A glutamine on a loop of high-potential iron-sulfur protein, our target, sits among the CDR1 and CDR2 residues of a designed nanobody. Every structure and binding outcome here comes from computation, and none has been measured.

Target: MKTSRRHFLMLSVGMSSSLMLSRIAFADTADTLSEADPKAQAVGYKEDASMVDKAKFPAYTAGQTCANCSLFQGKATDTYGGCTLFGDKQVAARGWCSSYSNM

Starting binder: EVQLVESGGGLVQPGGSLRLSCAASGFPIDDYTISWVRQAPGKGLEWIGRININGNPHYNPSLESLVTISRDNSKNTLYLQMNSLRAEDTATYYCARLDPTGLGYGGYHASYVWGQGTTVTVSS

Co-folded model of the target and the binder:
């Protein structure tokens, strides 16, 4: 789900020349965490665990993902879900960060 | 005082079923991820599963067909239902609350509040 970066077109209507508008209608009910977010950078969050820099994070082991992390708040089948570290933001289930815990 | 107390253990015959309870006090049980973990005699800890804040369970794949984790928020209690019990399920069973600490400190350290455990013996 990648709509967060284009979130929302939302849409606003003006009197300018455009007319249709508004269609952003559907803000997702949750925003996804950006890798650029300072909190994400503090723990090395990647939306795709295969992009983790193993030299910087030598504890990373293939197979560790948000989907099997204890901090993940989604269902086992969700592709995005909440994470206890990031409040209302959603993390990618295939992602990873250095706070990974599997218990 | 934050406390978890497991109960419901005992002697059960092979093929039987048992439901364990984990009663929480000092915090709302739906504010934390809570895990079930067991330790068979002479063995290390084995993770059984957890239920997250939103009530979504996650299971050890090797046990998923045999166990169910549920939560009753009005009783502030977590449950572990176990079916088709076998001698190798003999263990002390613990619940553990994940205590997220250290966000922004250069590394998150998961810590847990543990119960005292309840012992299940599967034997004829």
């Amino acid at each position: 789900m990648k709509t967060s970066r284009r979130h929302f077109l939302m849409l606003s209507v003006g009197m300018s020349s455009s007319l249709m508008l508004s269609r952003i209608a559907f803000a997702d009910t949750a925003d996804t965490l950006s890798e650029a977010d300072p909190k994400a950078q503090a723990v090395g969050y990647k939306e795709d665990a295969s992009m983790v820099d193993k030299a910087k994070f030598p504890a990373y082991t293939a197979g560790q993902t948000c989907a099997n992390c204890s901090l993940f708040q989604g269902k086992a089948t969700d592709t995005y879900g909440g994470c206890t570290l990031f409040g209302d933001k959603q993390v990618a289930a295939r992602g990873w960060c250095s706070s990974y815990s599997n218990m | 005082e934050v406390q978890l107390v497991e109960s419901g253990g005992g002697l059960v015959q092979p093929g039987g079923s048992l439901r364990l309870s984990c009663a929480a006090s000092g915090f709302p049980i739906d504010d934390y991820t809570i895990s079930w973990v067991r330790q068979a005699p002479g063995k290390g800890l084995e993770w059984i599963g957890r239920i997250n804040i939103n009530g979504n369970p996650h299971y050890n794949p090797s046990l998923e067909s045999l166990v169910t984790i549920s939560r009753d928020n009005s009783k502030n209690t977590l449950y572990l239902q176990m079916n088709s019990l076998r001698a190798e399920d003999t263990a002390t069973y613990y619940c553990a609350r994940l205590d997220p600490t250290g966000l922004g400190y250069g590394g998150y350290h998961a810590s847990y509040v543990w119960g005292q455990g309840t012992t299940v013996t599967v034997s004829s």

Numbering is sequential along each chain, with no antibody scheme. That glutamine is target Q73, and the site extends to the target's last residue, M103. Each variant edits the current lead, meaning the best binder so far.

## Variant 1: H58A/Y112F

Binder H58, in CDR2, rests on target F72 and A76 and hydrogen-bonds to the G74 backbone. Binder Y112, in CDR3, bonds to target S101 and touches M103. If we make H58A/Y112F, do we lose affinity?

Prediction: Yes, computed affinity falls sharply. No reliable pose emerges, and this pair alone cannot show which edit is responsible.

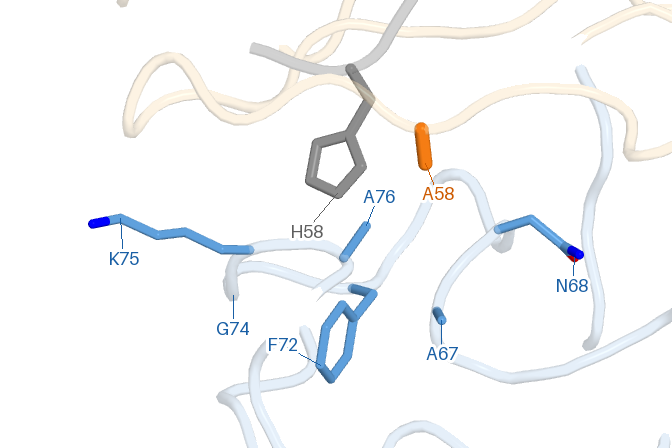
H58A beside target F72, G74 and A76, with the old side chain gray, the new one orange and target residues blue. Throughout, dashed lines are the polar contacts of just the one model drawn; a bond that most other predictions lack is treated as absent in the text.

## Variant 2: S35W

Binder S35, in CDR1, hydrogen-bonds to the backbone of target M103. What does S35W do to the interaction?

Prediction: It loosens the modelled interaction greatly, leaving the pose uncertain. Tryptophan is probably too bulky for the space beside the target's chain end.

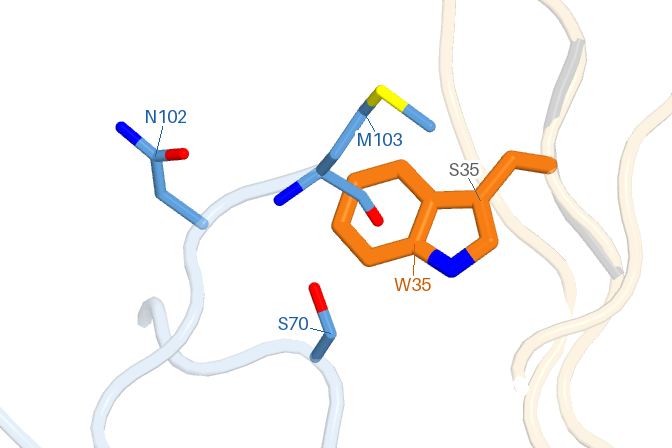
S35W laid onto the earlier design's pose, near target S70, N102 and M103.

## Variant 3: H58A

Here only binder H58, the neighbour of target F72, G74 and A76, changes. How does H58A fare against the current lead?

Prediction: It fares far worse, with no dependable pose. This edit suffices for a large loss, presumably because alanine offers neither a ring nor a side-chain hydrogen bond.

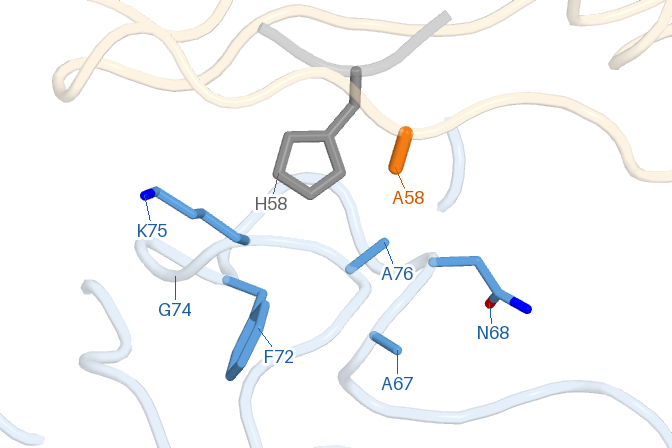
H58A with target F72, G74 and A76.

## Variant 4: L98P

Binder L98, in CDR3, lies against target S70 and L71. Is L98P likely to hurt the interaction?

Prediction: Yes, it likely hurts. Proline keeps no steady contact, although binder W47 gains a bond to the target M103 backbone. Proline has less reach than leucine and may also distort the base of CDR3.

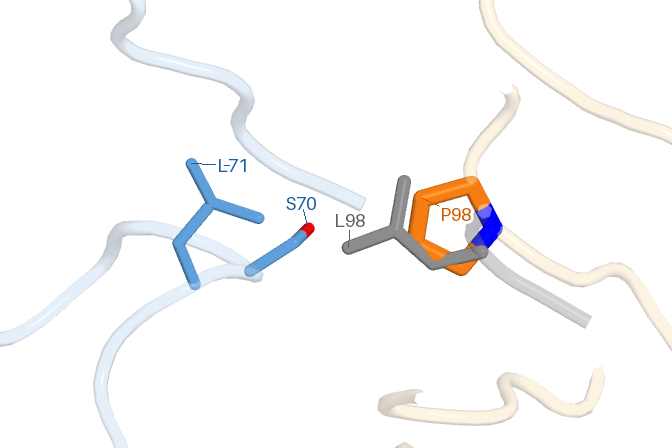
L98P beside target S70 and L71.

## Variant 5: G102E

Binder G102, in CDR3, has no lasting contact with the target. If we make G102E, do we lose affinity?

Prediction: No, predicted affinity rises, and G102E is carried forward. Glutamate makes no steady contact either, though binder R50 gains a bond to the target N102 backbone. Replacing glycine may stiffen the loop, but the contacts do not clearly explain the gain.

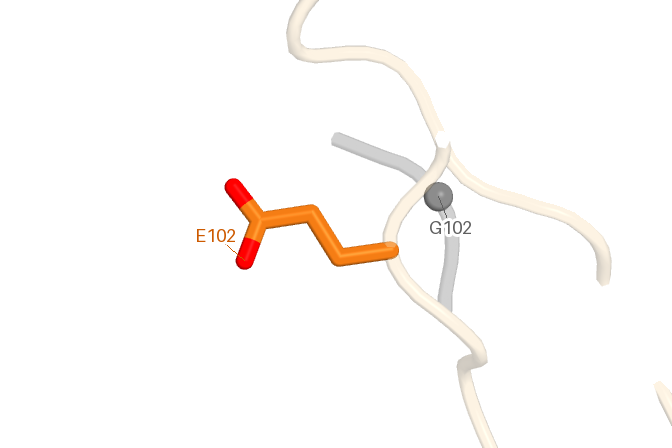
G102E, with no target residue near enough to draw.

## Variant 6: R50Y

Binder R50, in CDR2, hydrogen-bonds to the target backbone at N68, C69 and N102 and leans on S70. What does R50Y do to the interaction?

Prediction: It loosens the modelled interaction severely, and no convincing pose remains. A rigid tyrosine probably cannot replace arginine's long reach and fan of hydrogen-bond donors.

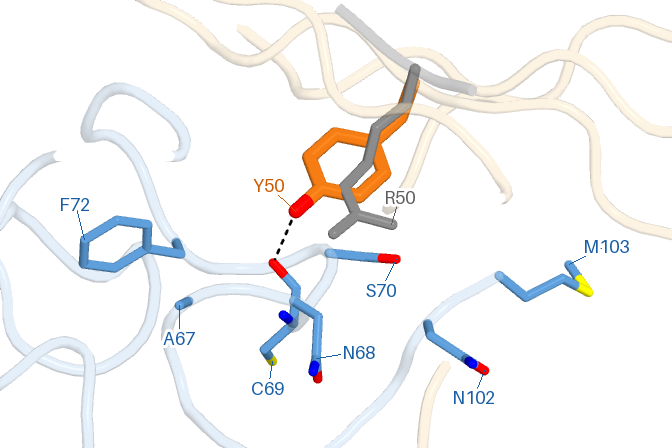
R50Y among target N68, C69, S70 and N102.

## Variant 7: H58A/Y112F

With E102 in place, binder H58 still meets target F72, G74 and A76, and binder Y112 meets target S101 and M103. How does H58A/Y112F compare with the current lead?

Prediction: It fares much worse. A58 touches target N68 instead, while F112 keeps target M103 but lacks the hydroxyl for S101. Binder S35 and R50 lose bonds to the target backbone as T33 and W47 gain contacts, suggesting a shifted fit.

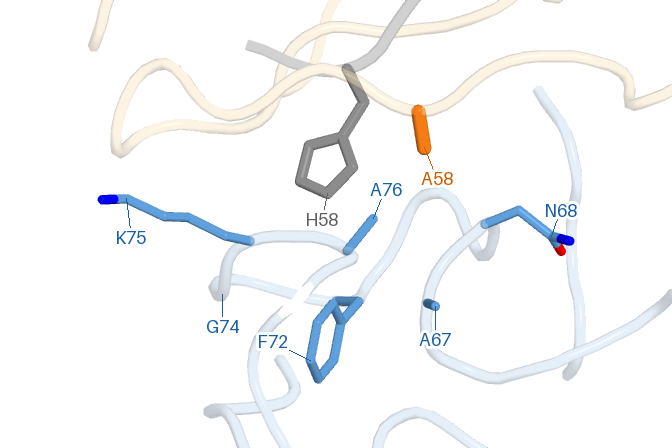
H58A near target N68, F72 and G74.

## Variant 8: I53M

Binder I53, in CDR2, touches target Q73 and bonds to it through its own backbone. Is I53M likely to hurt?

Prediction: No, the interaction probably stays about the same, and the lead is unchanged. Methionine keeps both contacts, plausibly because it is similarly nonpolar and the bond needs only the main chain.

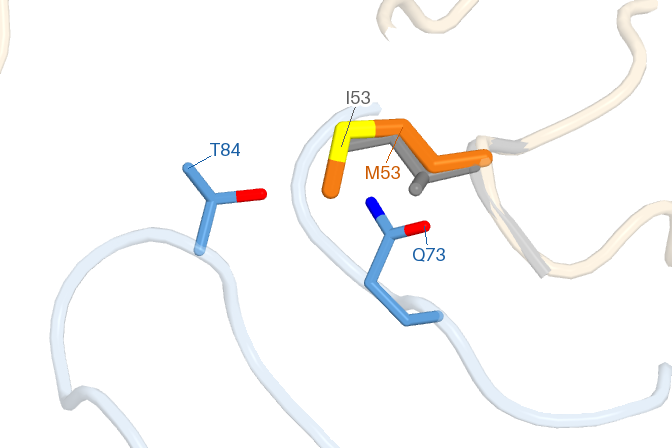
I53M beside target Q73 and T84.

## Variant 9: H58A

In the lead carrying E102, binder H58 spans target F72, G74 and A76. If we make H58A alone, do we lose affinity?

Prediction: Yes, expected affinity drops steeply, and the pose is unresolved. E102 evidently cannot make up for the missing histidine.

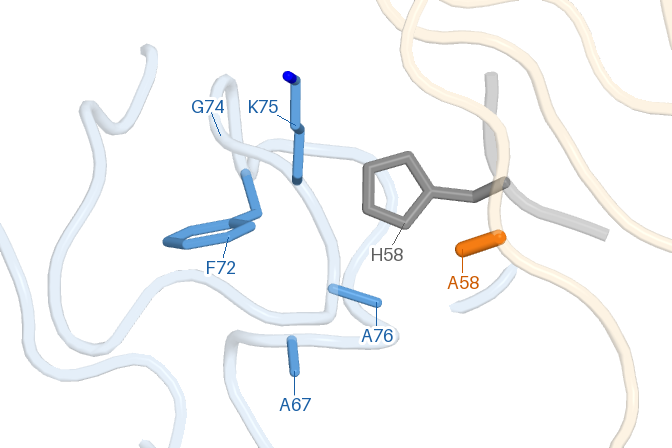
H58A facing target F72, G74 and A76.

## Variant 10: I34T/H58A

Binder I34, in CDR1, has no regular target partner, while H58 sits against the target's F72 to A76 stretch. What does I34T/H58A do to the interaction?

Prediction: It greatly loosens the computed interaction, giving no trustworthy pose. H58A alone does likewise, so the effect of I34T stays unknown.

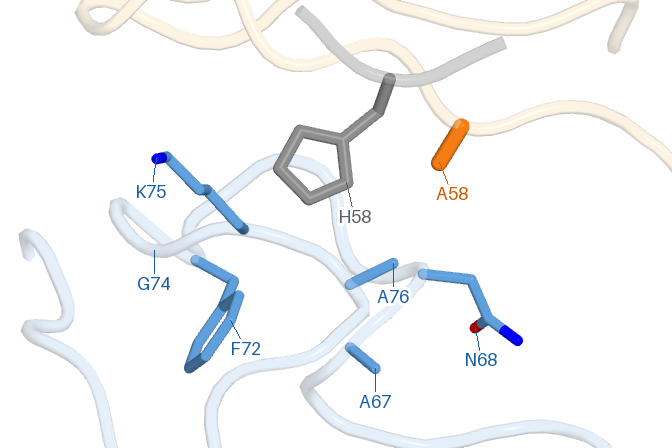
H58A alongside target F72, G74 and A76.

## Variant 11: N56W/G107L

Binder N56, in CDR2, bonds to the target backbone at Q73 and G74 and lies against G74 and K75. Binder G107, in CDR3, grazes target V43 and S99. How does N56W/G107L fare against the current lead?

Prediction: It fares better, and both edits are kept. W56 gives up the bonds but still covers target G74 and K75, and L107 finds no steady partner. Binder T33 gains a bond to target Q73, binder P100 meets target L71 and T84, and binder Y108 leaves target L71 and S99. A flat ring may suit the exposed backbone at glycine, but neither edit can be credited alone.

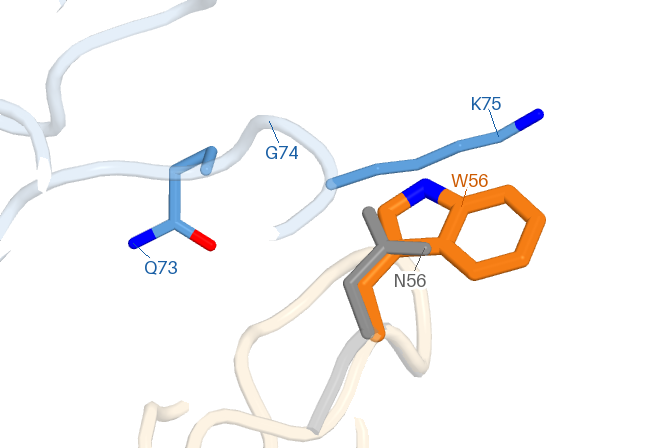
N56W beside target Q73, G74 and K75.

## Variant 12: A110L

Binder A110, in CDR3, only brushes target S101. Is A110L likely to hurt the interaction?

Prediction: No, it should help, and it joins the lead. L110 reaches target L71, although binder P100 loses its hold on target T84. Nonpolar packing between the leucines is the likely benefit.

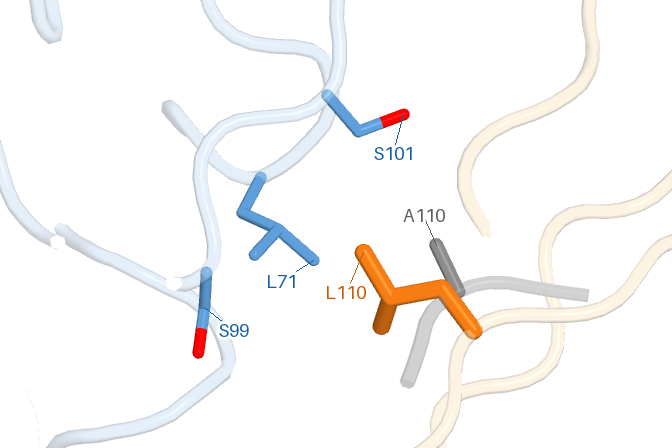
A110L with target L71, S99 and S101.

## Variant 13: I53M

In the updated lead, binder I53 still has its packing and backbone bond with target Q73. If we make I53M, do we lose affinity?

Prediction: No, predicted affinity is roughly kept, and I53 stays. Methionine again makes the same contacts, suggesting some tolerance here.

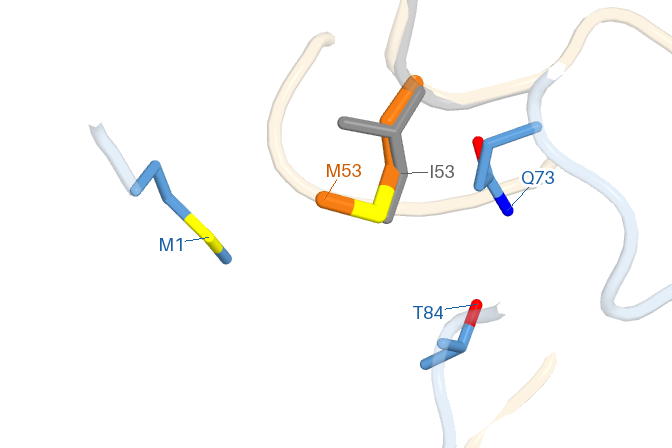
I53M near target M1, Q73 and T84.

## Variant 14: P100V

Binder P100, in CDR3, now just skims target L71, T84 and L85. What does P100V do to the interaction?

Prediction: It tightens the modelled interaction and is carried forward. V100 settles on target T84, while binder Y105 gains packing with target P38 and K39 and a bond to the K39 backbone. Binder L98 and Y112 lose target L71 and S101, respectively. Removing proline's constraint may let CDR3 reach the target helix.

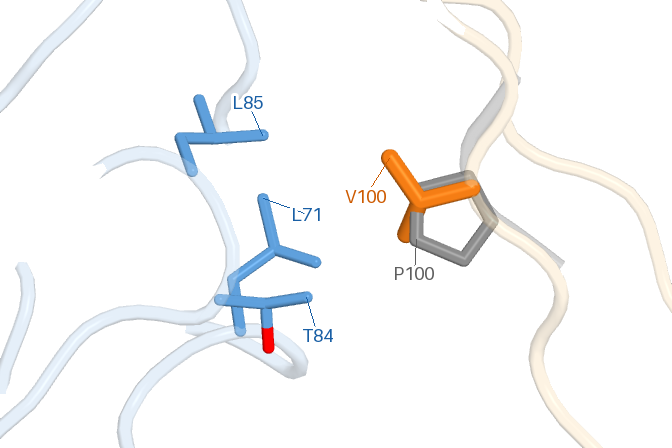
P100V beside target L71, T84 and L85.

## Variant 15: W56N/H58A

Binder W56 covers target G74 and K75, and binder H58 meets target F72, G74 and A76. How does W56N/H58A compare with the current lead?

Prediction: It fares far worse. N56 keeps the packing and regains a bond to the target Q73 backbone, but A58 scarcely reaches target A67. Among other shifts, binder T33, V37 and R50 lose contacts. H58A is the likelier cause, given its effect alone.

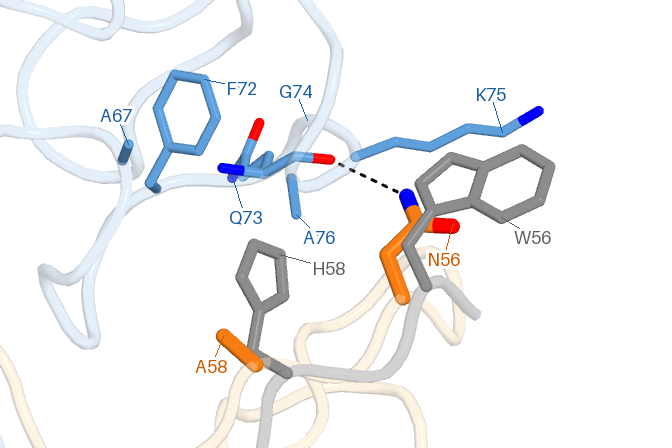
W56N/H58A with target A67 and F72 through A76.

## Variant 16: N52Q

Binder N52, in CDR2, bonds to the target backbone at F72, Q73 and G74 and rests against Q73. Is N52Q likely to hurt?

Prediction: Yes, it likely does. Q52 keeps its contacts except the bond to target Q73, while binder W56 and H58 lose packing with target G74 and F72, respectively. The extra methylene probably misplaces the amide and nudges its neighbours.

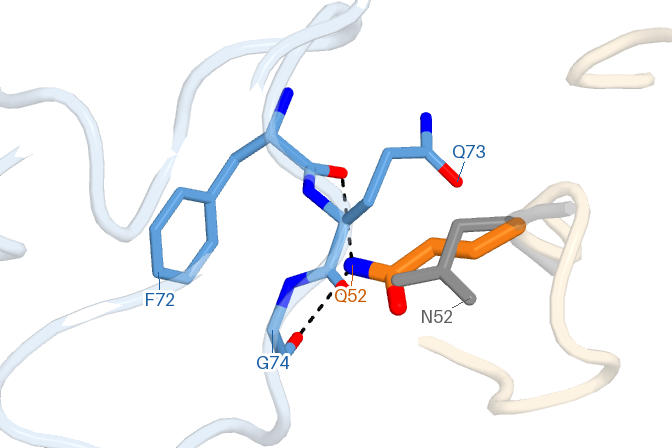
N52Q against target F72, Q73 and G74.

## Variant 17: H58L

Binder H58 pairs packing against target F72 and A76 with a bond to the G74 backbone. If we make H58L, do we lose affinity?

Prediction: Yes, computed affinity falls. L58 touches target N68 instead, and other contacts rearrange, including a new salt bridge from binder E102 to target K39. Nonpolar bulk seems an incomplete substitute for a ring that can hydrogen-bond.

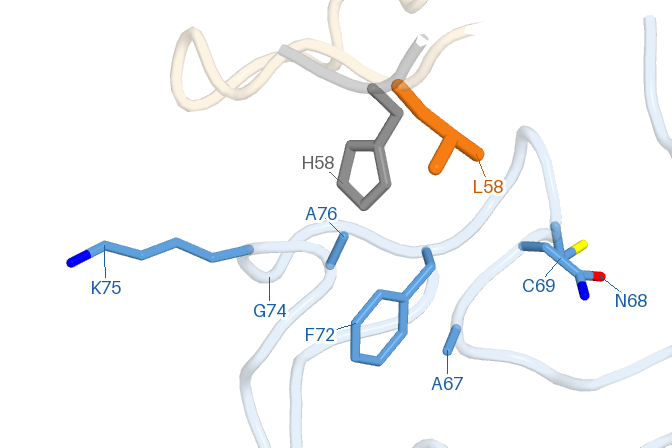
H58L near target N68, F72, G74 and A76.

## Variant 18: R50K/N52Y

Binder R50 bonds to the target backbone at N68, C69 and N102, and binder N52 does so at F72, Q73 and G74. What does R50K/N52Y do to the interaction?

Prediction: It loosens the modelled interaction greatly. K50 bonds to the target backbone at C69 and S70, while Y52 merely lies against target F72 and Q73. Binder T33 and I53 lose target Q73, though binder E102 and Y112 gain polar contacts. Disrupted backbone recognition is the probable cause, with each edit's share unknown.

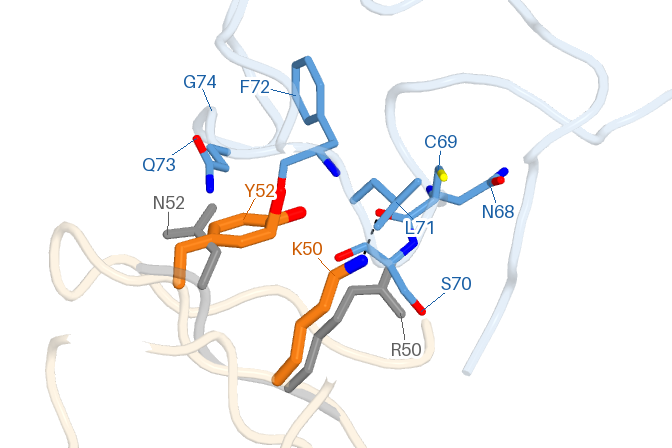
R50K/N52Y along target N68 through G74.

## What the target wants

The best design overall is variant 14, which carries N56W/P100V/G102E/G107L/A110L and is predicted to bind far better than the start.

Final binder: EVQLVESGGGLVQPGGSLRLSCAASGFPIDDYTISWVRQAPGKGLEWIGRININGWPHYNPSLESLVTISRDNSKNTLYLQMNSLRAEDTATYYCARLDVTELGYGLYHLSYVWGQGTTVTVSS

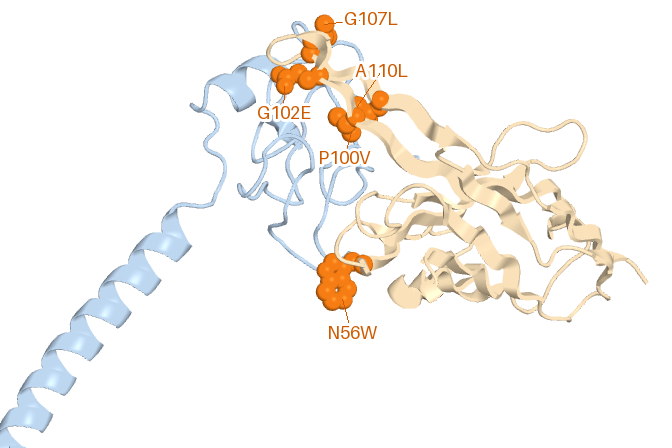
The final complex, with the target pale blue, the binder pale orange and side chains that differ from the start as orange spheres.

The predictions favor a CDR2 that hydrogen-bonds to the target's exposed loop backbone: arginine at binder position 50, the short amide of asparagine at 52 and histidine at 58. Position 53 accepts isoleucine or methionine, and tryptophan at 56 is favored together with leucine at 107. Around target M103, they favor keeping binder S35 small, amid the packing of V37, W47, Y112 and W114.

In CDR3, the predictions favor aliphatic side chains, with binder L98, V100 and L110 meeting target S70, T84 and L71, respectively. They also prefer glutamate to glycine at 102, for unclear reasons. They argue against proline at 98 or 100, tryptophan at 35, tyrosine at 50, a longer side chain at 52, and alanine or leucine at 58.